# Mutating a minibinder against the ribonuclease P protein

The target was the protein component of ribonuclease P from Actinomycetes, and the starting design was a 76-residue helical minibinder. Every structure and every effect on binding here came from a prediction model's assessment of the interface, not from measurement.

Target: MLPRVHRMRDGEVFRQAIRRGGKGVQPDLVVHVGGPVEPADVTSVGFVVSKKVGPAHDRNLVKRRLRHLMRERIDAVPAGSRVVIRALPGSARRPAAQLAPQLDQALHTASSRVRR

Starting design: HETPLQRDPRLFDREMRRMIRLFDRLEAALRRRGMPISQRRVGAMMQDVAELLADNPGAEGARILDGLDAEVAALE

The predicted pose of the binder on its target:
């Protein structure tokens, strides 16, 4: 329920997050936050994890960690937000405790830049 | 050695914006052909291309996008 409801599943999410959204940059991740497509939308989150992060098991671990951290932070962005999270190469070397504050700051910065 | 993406963090953003424009054209071309594509399928394809661009910045990313451009143009 929660993962499916919050997963990025349509092309308008990339359009809102990337083309029209705000961006927050951190050492090991980049976050894009765009507004809702429709007023009743729920927040959707997509992940981009490059092969430069590491072998497949490292990429899956990073993706799983970021999903877990983001599930706890759905309320850190306005309801109906479109979020894209890009894992940078250093992310596989970071425990969740070090990724969490980066995600918090990146979400805050990206969300602040969406507002007028 | 640093990759082009690491040296130019705005490069990925530019490549992503080009990708999004190409998918806009693809959707329009398919609609005209009576072959509509769902937003969920477009989103999945964008996700796949985004990861290819993250893996292949610079000249390789441009080649990926040029290939997509040619395929879209053939449908237009």
């Amino acid at each position: 329920m929660l993962p499916r409801v919050h997963r990025m599943r349509d092309g308008e999410v990339f359009r809102q997050a990337i083309r029209r959204g705000g961006k927050g940059v951190q050492p090991d991740l980049v976050v894009h936050v765009g507004g809702p497509v429709e007023p009743a939308d729920v927040t959707s989150v997509g992940f981009v994890v490059s092969k430069k992060v590491g072998p497949a098991h490292d990429r899956n671990l990073v993706k799983r960690r970021l999903r877990h951290l983001m599930r706890e932070r759905i309320d850190a962005v306005p309801a109906g937000s479109r979020v894209v999270i890009r894992a940078l190469p250093g992310s596989a070397r970071r425990p969740a405790a070090q990724l969490a504050p980066q995600l918090d700051q990146a979400l805050h910065t990206a969300s602040s830049r969406v507002r007028r | 050695h640093e990759t082009p993406l690491q040296r130019d963090p705005r490069l990925f953003d530019r490549e992503m914006r080009r990708m999004i424009r190409l998918f806009d054209r693809l959707e329009a071309a398919l609609r005209r052909r009576g072959m509509p594509i769902s937003q969920r399928r477009v989103g999945a394809m964008m996700q796949d291309v985004a990861e290819l661009l993250a893996d292949n910045p610079g000249a390789e990313g441009a080649r990926i996008l040029d290939g997509l451009d040619a395929e879209v143009a053939a449908l237009e």

The binder's helix 1 lay against target F14 and I18, with D13, D24 and E27 forming salt bridges to target K23, R15 and R19. Helix 2 ran from target G11 past F14 to S50 and K51. Each mutant was compared with the baseline, the best design up to that point.

## P to Q at position 9, Q to E at position 39

P9, in helix 1, grazed target R86. Q39, in helix 2, hydrogen-bonded to target R15 and the G11 backbone. The mutant came out ahead in the prediction and became the baseline. Q9 packed against target K23 and V30 and hydrogen-bonded to R86, while E39 kept the backbone bonds and formed a salt bridge with target R15. Either added reach or added charge could have helped.

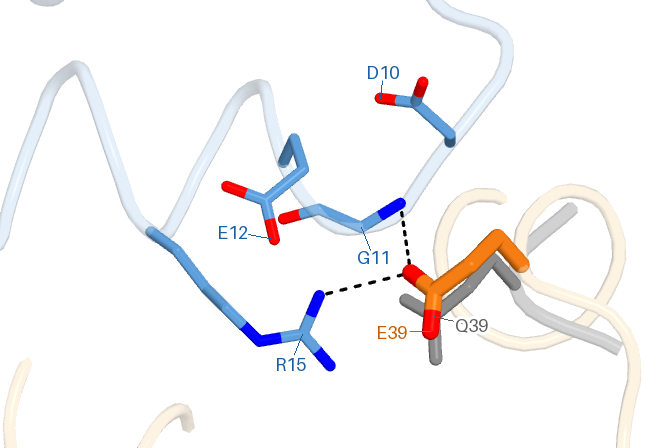
Q to E at position 39 beside target G11 and R15, with the old side chain gray, the new one orange and target residues blue. Each close-up shows one of several predicted models, with close polar atoms joined by dashes; some don't hold up in repeat predictions, and the text doesn't count them.

## E to L at position 39, Q to M at position 47

E39 held target G11 and R15, and Q47, in helix 2, touched target F14 and hydrogen-bonded to the F47 backbone. Predicted binding was weaker. L39 made only glancing contact, and M47 kept just the packing on target F14. Greasy side chains probably could not make up for the lost polar bonds.

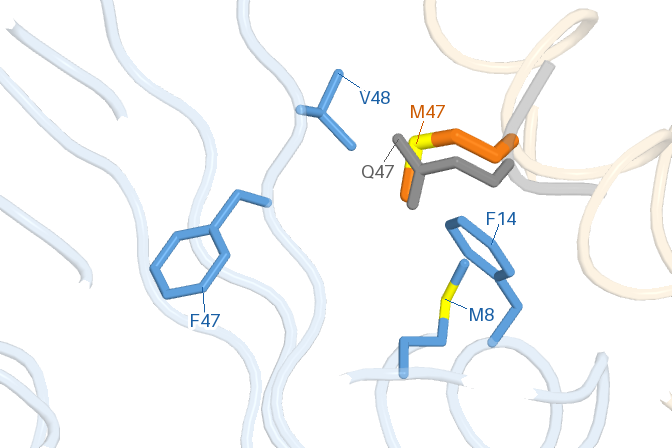
Q to M at position 47, with target F14 and F47.

## E to L at position 27, E to S at position 51, D to E at position 55

E27 paired with target R15. Late in helix 2, E51 rested on target V48, and D55 touched target S50 and hydrogen-bonded to the K51 backbone. By the model, this mutant was less likely to bind. L27 and S51 hardly reached the target, and E55 lost the backbone bond, perhaps through its extra length.

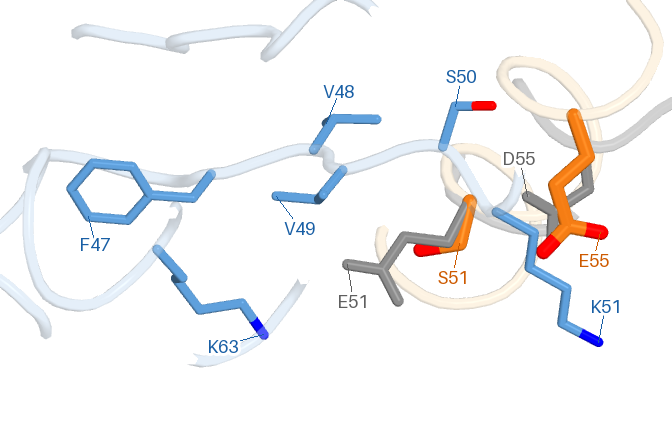
E to S at position 51 and D to E at position 55, along target V48 to K51.

## E to L at position 51, A to N at position 54

E51 lay against target V48, and A54, a turn along the helix, against target S50. The mutant fell far behind in the prediction. L51 had no stable contact, while N54 touched both target residues. The larger residue at 54 may have crowded this stretch.

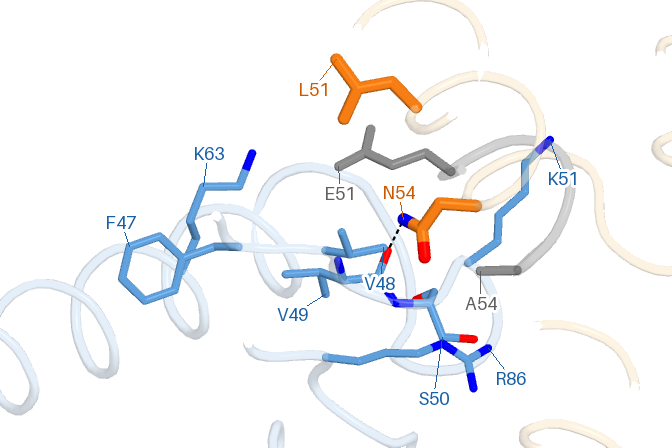
E to L at position 51 and A to N at position 54, near target V48 and S50.

## R to P at position 40, A to W at position 50, D to E at position 55

In helix 2, R40 brushed target R9 and D10, A50 sat on target F14, and D55 bonded to the target K51 backbone. Predicted binding was much weaker. The model could not place the binder reliably, so new contacts were unknown. A helix-disrupting proline and an oversized tryptophan were both plausible causes.

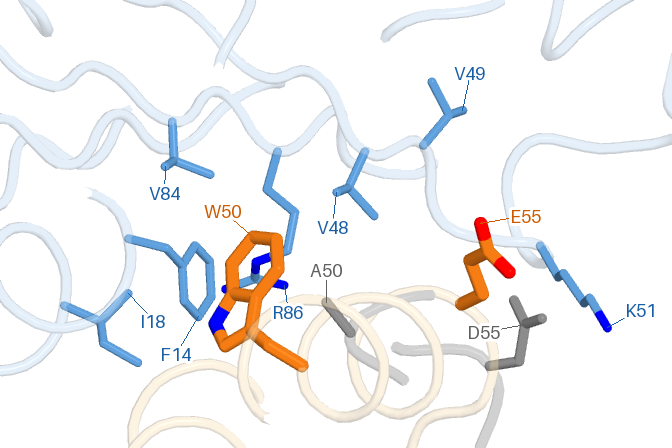
A to W at position 50 and D to E at position 55, with target F14 and K51.

## I to T at position 20, A to V at position 50, E to L at position 51

I20, in helix 1, nestled among target F14, R15, I18 and R19. A50 touched target F14, and E51 target V48. The prediction put this mutant behind. T20 hydrogen-bonded to target R19 but left F14 and I18, V50 added target V48, and L51 made little contact. E39 also lost a bond to the target G11 backbone, so helix 2 may have shifted.

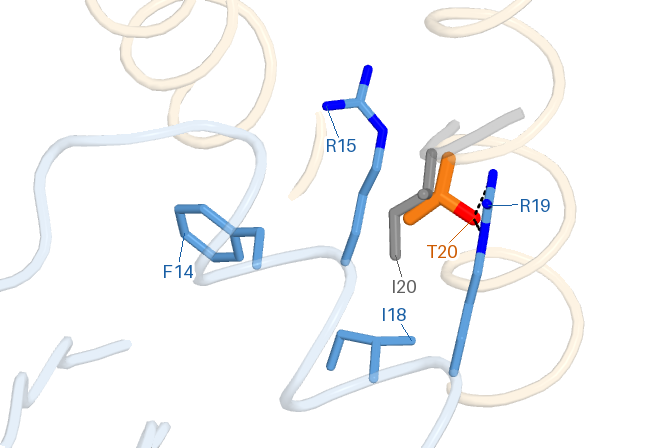
I to T at position 20, among target F14, R15, I18 and R19.

## F to W at position 12, Q to N at position 47

F12, in helix 1, leaned on target R86, and Q47 contacted target F14 and the F47 backbone. This mutant was more likely to bind, by the model, and both mutations were kept. W12 spread across target I18, H32, V48 and R86. N47 stayed on target F14 and hydrogen-bonded to R9, and E51 gained a bond to the target V49 backbone. The broader ring probably filled spare room, though neither mutation was tested alone.

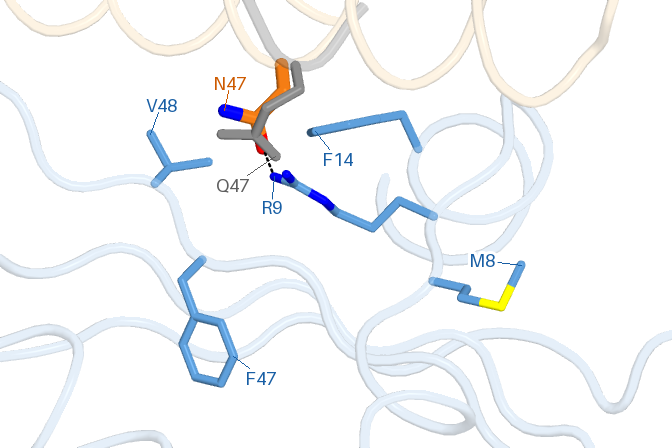
Q to N at position 47, with target R9, F14 and F47.

## E to L at position 39, A to P at position 54, D to M at position 55

E39 bonded to target G11 and R15, A54 skimmed target S50, K52 and R86, and D55 hydrogen-bonded to target S50 and the K51 backbone. Predicted binding weakened. L39 lost the salt bridge, P54 hardly touched the target, and M55 merely packed against target K52. Stripping polar anchors from both ends of helix 2 probably hurt, and proline may have strained it.

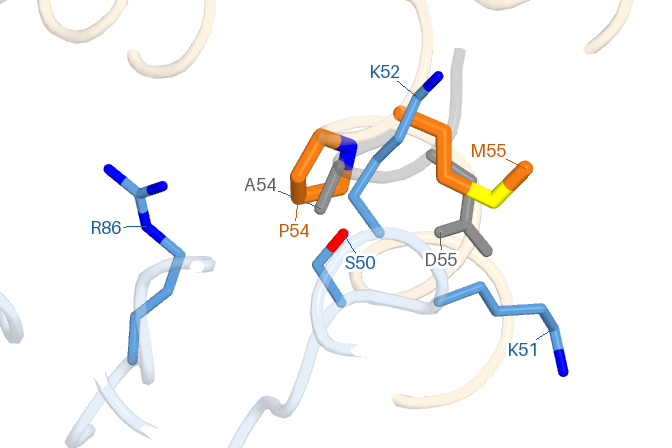
A to P at position 54 and D to M at position 55, beside target S50 to K52.

## M to F at position 16, A to V at position 54

M16, in helix 1, rested on target F14 and I18, while A54 only brushed the target. The model made this mutant far less likely to bind. F16 touched target I18 and R86, and V54 met target V48 and S50, but Q9 lost its hold on target V30 and R86. The added bulk may have displaced helix 1.

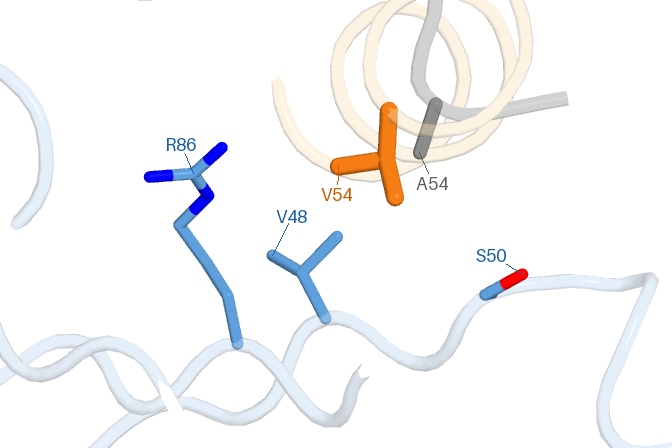
A to V at position 54, with target V48, S50 and R86.

## V to I at position 42, P to L at position 57, A to P at position 59

V42, in helix 2, grazed target G11 and R15. P57, in the following loop, grazed target K52, and A59, in helix 3, had no stable contact. Predicted binding was stronger, making this the new baseline. The new residues still made little or no contact, so the contacts did not readily explain the gain. Elsewhere, Q9 switched its hydrogen bond from target R86 to K23, and W12 left target I18 and hydrogen-bonded to H32, suggesting an indirect effect.

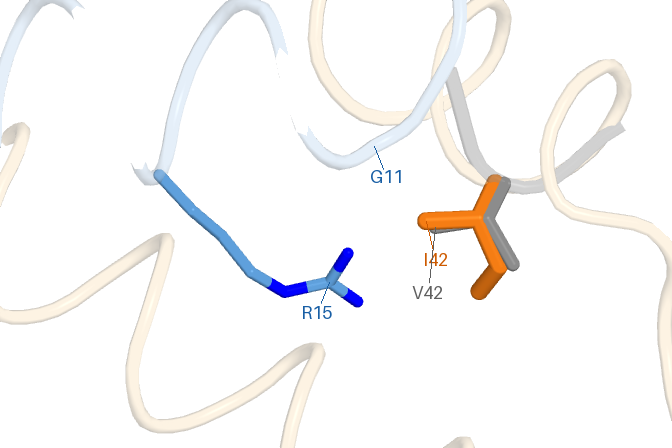
V to I at position 42, near target G11 and R15.

## I to W at position 20, M to S at position 46

I20 sat between target F14, R15, I18 and R19, and M46, in helix 2, covered target G11 and F14. The mutant came out far behind in the prediction. W20 touched only the arginines, S46 lost stable contact, and E39 lost its bonds to target G11. Uncovering target F14 from both helices at once was a likely cause.

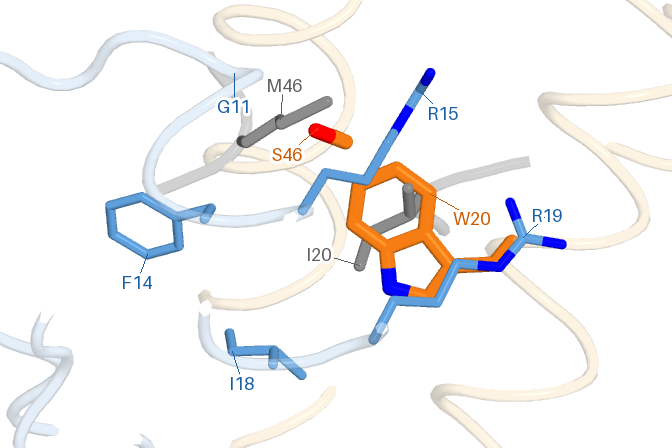
I to W at position 20 and M to S at position 46, around target G11, F14 and R19.

## M to I at position 16, I to T at position 20

M16 now touched just target I18, with I20 alongside on the same target helix. Predicted binding was about the same, and the baseline stayed. I16 kept target I18, and T20 kept target F14, I18 and R19. Compact branched side chains apparently fitted here.

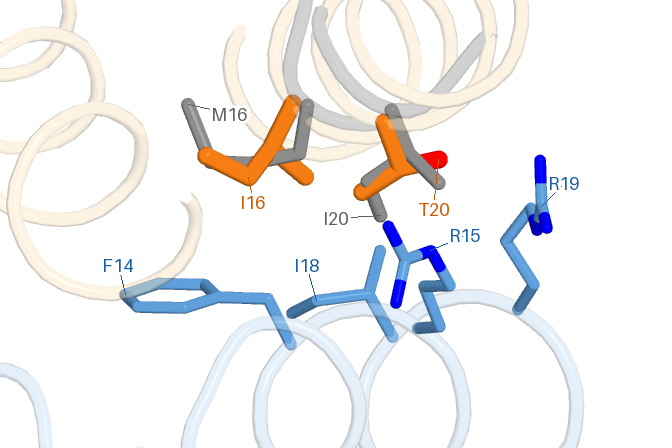
M to I at position 16 and I to T at position 20, facing target F14, I18 and R19.

## N to I at position 47, E to D at position 51

N47 hydrogen-bonded to target R9, and E51 packed along target V48 and V49, bonding to the V49 backbone. By the model, binding became much less likely. I47 touched target M8 and F14 but lost the hydrogen bond, and binder R40 sat near the like-charged target R9. D51 made only faint contact despite keeping its charge, which suggested that length mattered there.

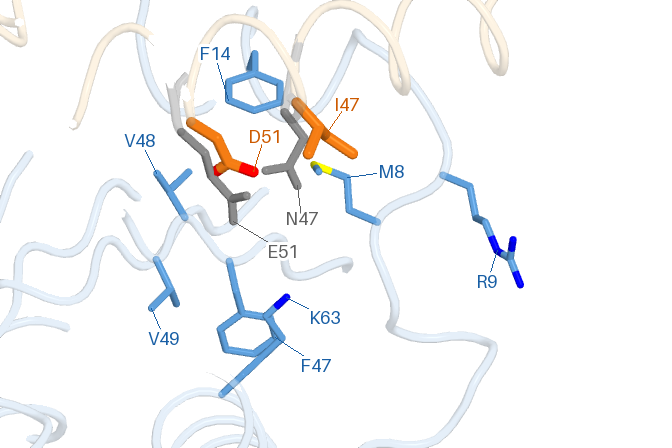
N to I at position 47 and E to D at position 51, with target R9, F14 and V49.

## M to E at position 46, A to G at position 50

M46 lay on target G11 and F14, and A50 on target F14 and V48. Predicted binding was far weaker. E46 formed a salt bridge with target R15 but left F14, G50 hardly reached that ring, and binder L5 and Q9 came off target V25. The new charge pair probably could not repay the lost packing, and glycine may have loosened the helix.

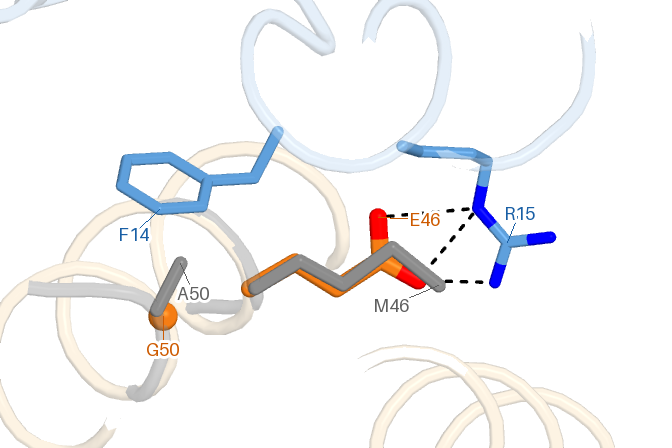
M to E at position 46 and A to G at position 50, by target F14 and R15, with the old binder laid onto the new pose.

## D to A at position 8, D to R at position 55

D8, in helix 1, formed a salt bridge with target R86, and D55 hydrogen-bonded to target S50 and the K51 and K52 backbone. The prediction left this mutant far behind. A8 had no stable contact, and R55 only packed on target K51. Besides the lost bonds, placing a positive charge beside lysines was probably unfavorable.

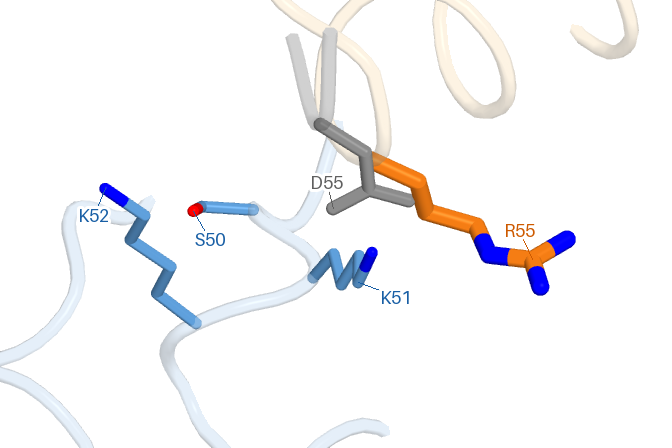
D to R at position 55, beside target S50, K51 and K52.

## I to T at position 20, M to Q at position 46, D to N at position 55

I20 and M46 flanked target F14, and D55 bonded along target S50 to K52. The mutant came out level in the prediction and was not adopted. T20 and Q46 both still touched target F14, and N55 bonded to the target K52 backbone. Similar shapes seemed to preserve enough of the fit, even without the charge at 55.

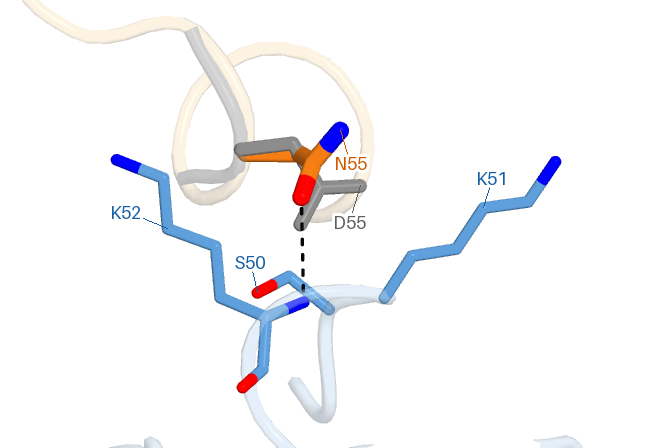
D to N at position 55, beside target S50, K51 and K52.

## What this target wants from a binder

The best design carried Q9, W12, E39, I42, N47, L57 and P59. Its predicted binding was much stronger than the start's, and the model was confident in its interface.

Final design: HETPLQRDQRLWDREMRRMIRLFDRLEAALRRRGMPISERRIGAMMNDVAELLADNLGPEGARILDGLDAEVAALE

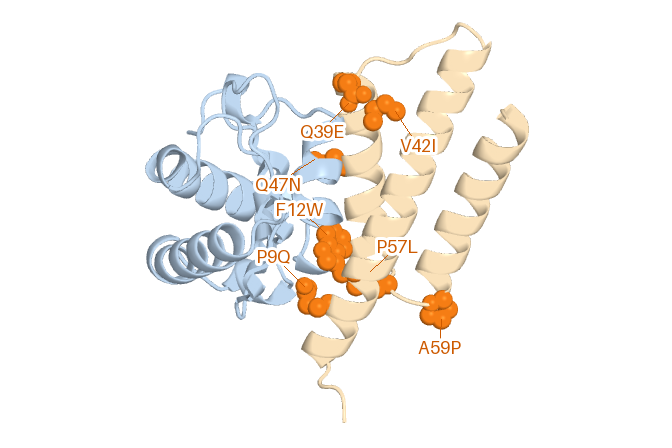
The final complex, with the target pale blue, the binder pale orange and side chains that differ from the start as orange spheres.

Because mutations always came in groups, preferences at single positions remain inferences. The predictions favored covering target F14 and I18 with moderately sized side chains: M or I at binder position 16, I or T at 20, M or Q at 46, and A at 50. Nearby, they favored W at 12 against target H32, V48 and R86.

Around that patch, the favored design set acids at 8, 13, 24, 27 and 39 against target R86, K23, R19 and R15. Hydrogen bonds came from Q9, N47, a full-length E51 and a short polar residue at 55, either D or N.

The predictions argued against hydrophobic replacements for these polar anchors, large aromatics at 16, 20 or 50, anything bigger than alanine at 54, proline or glycine within helix 2, and positive charge beside target K51 and K52.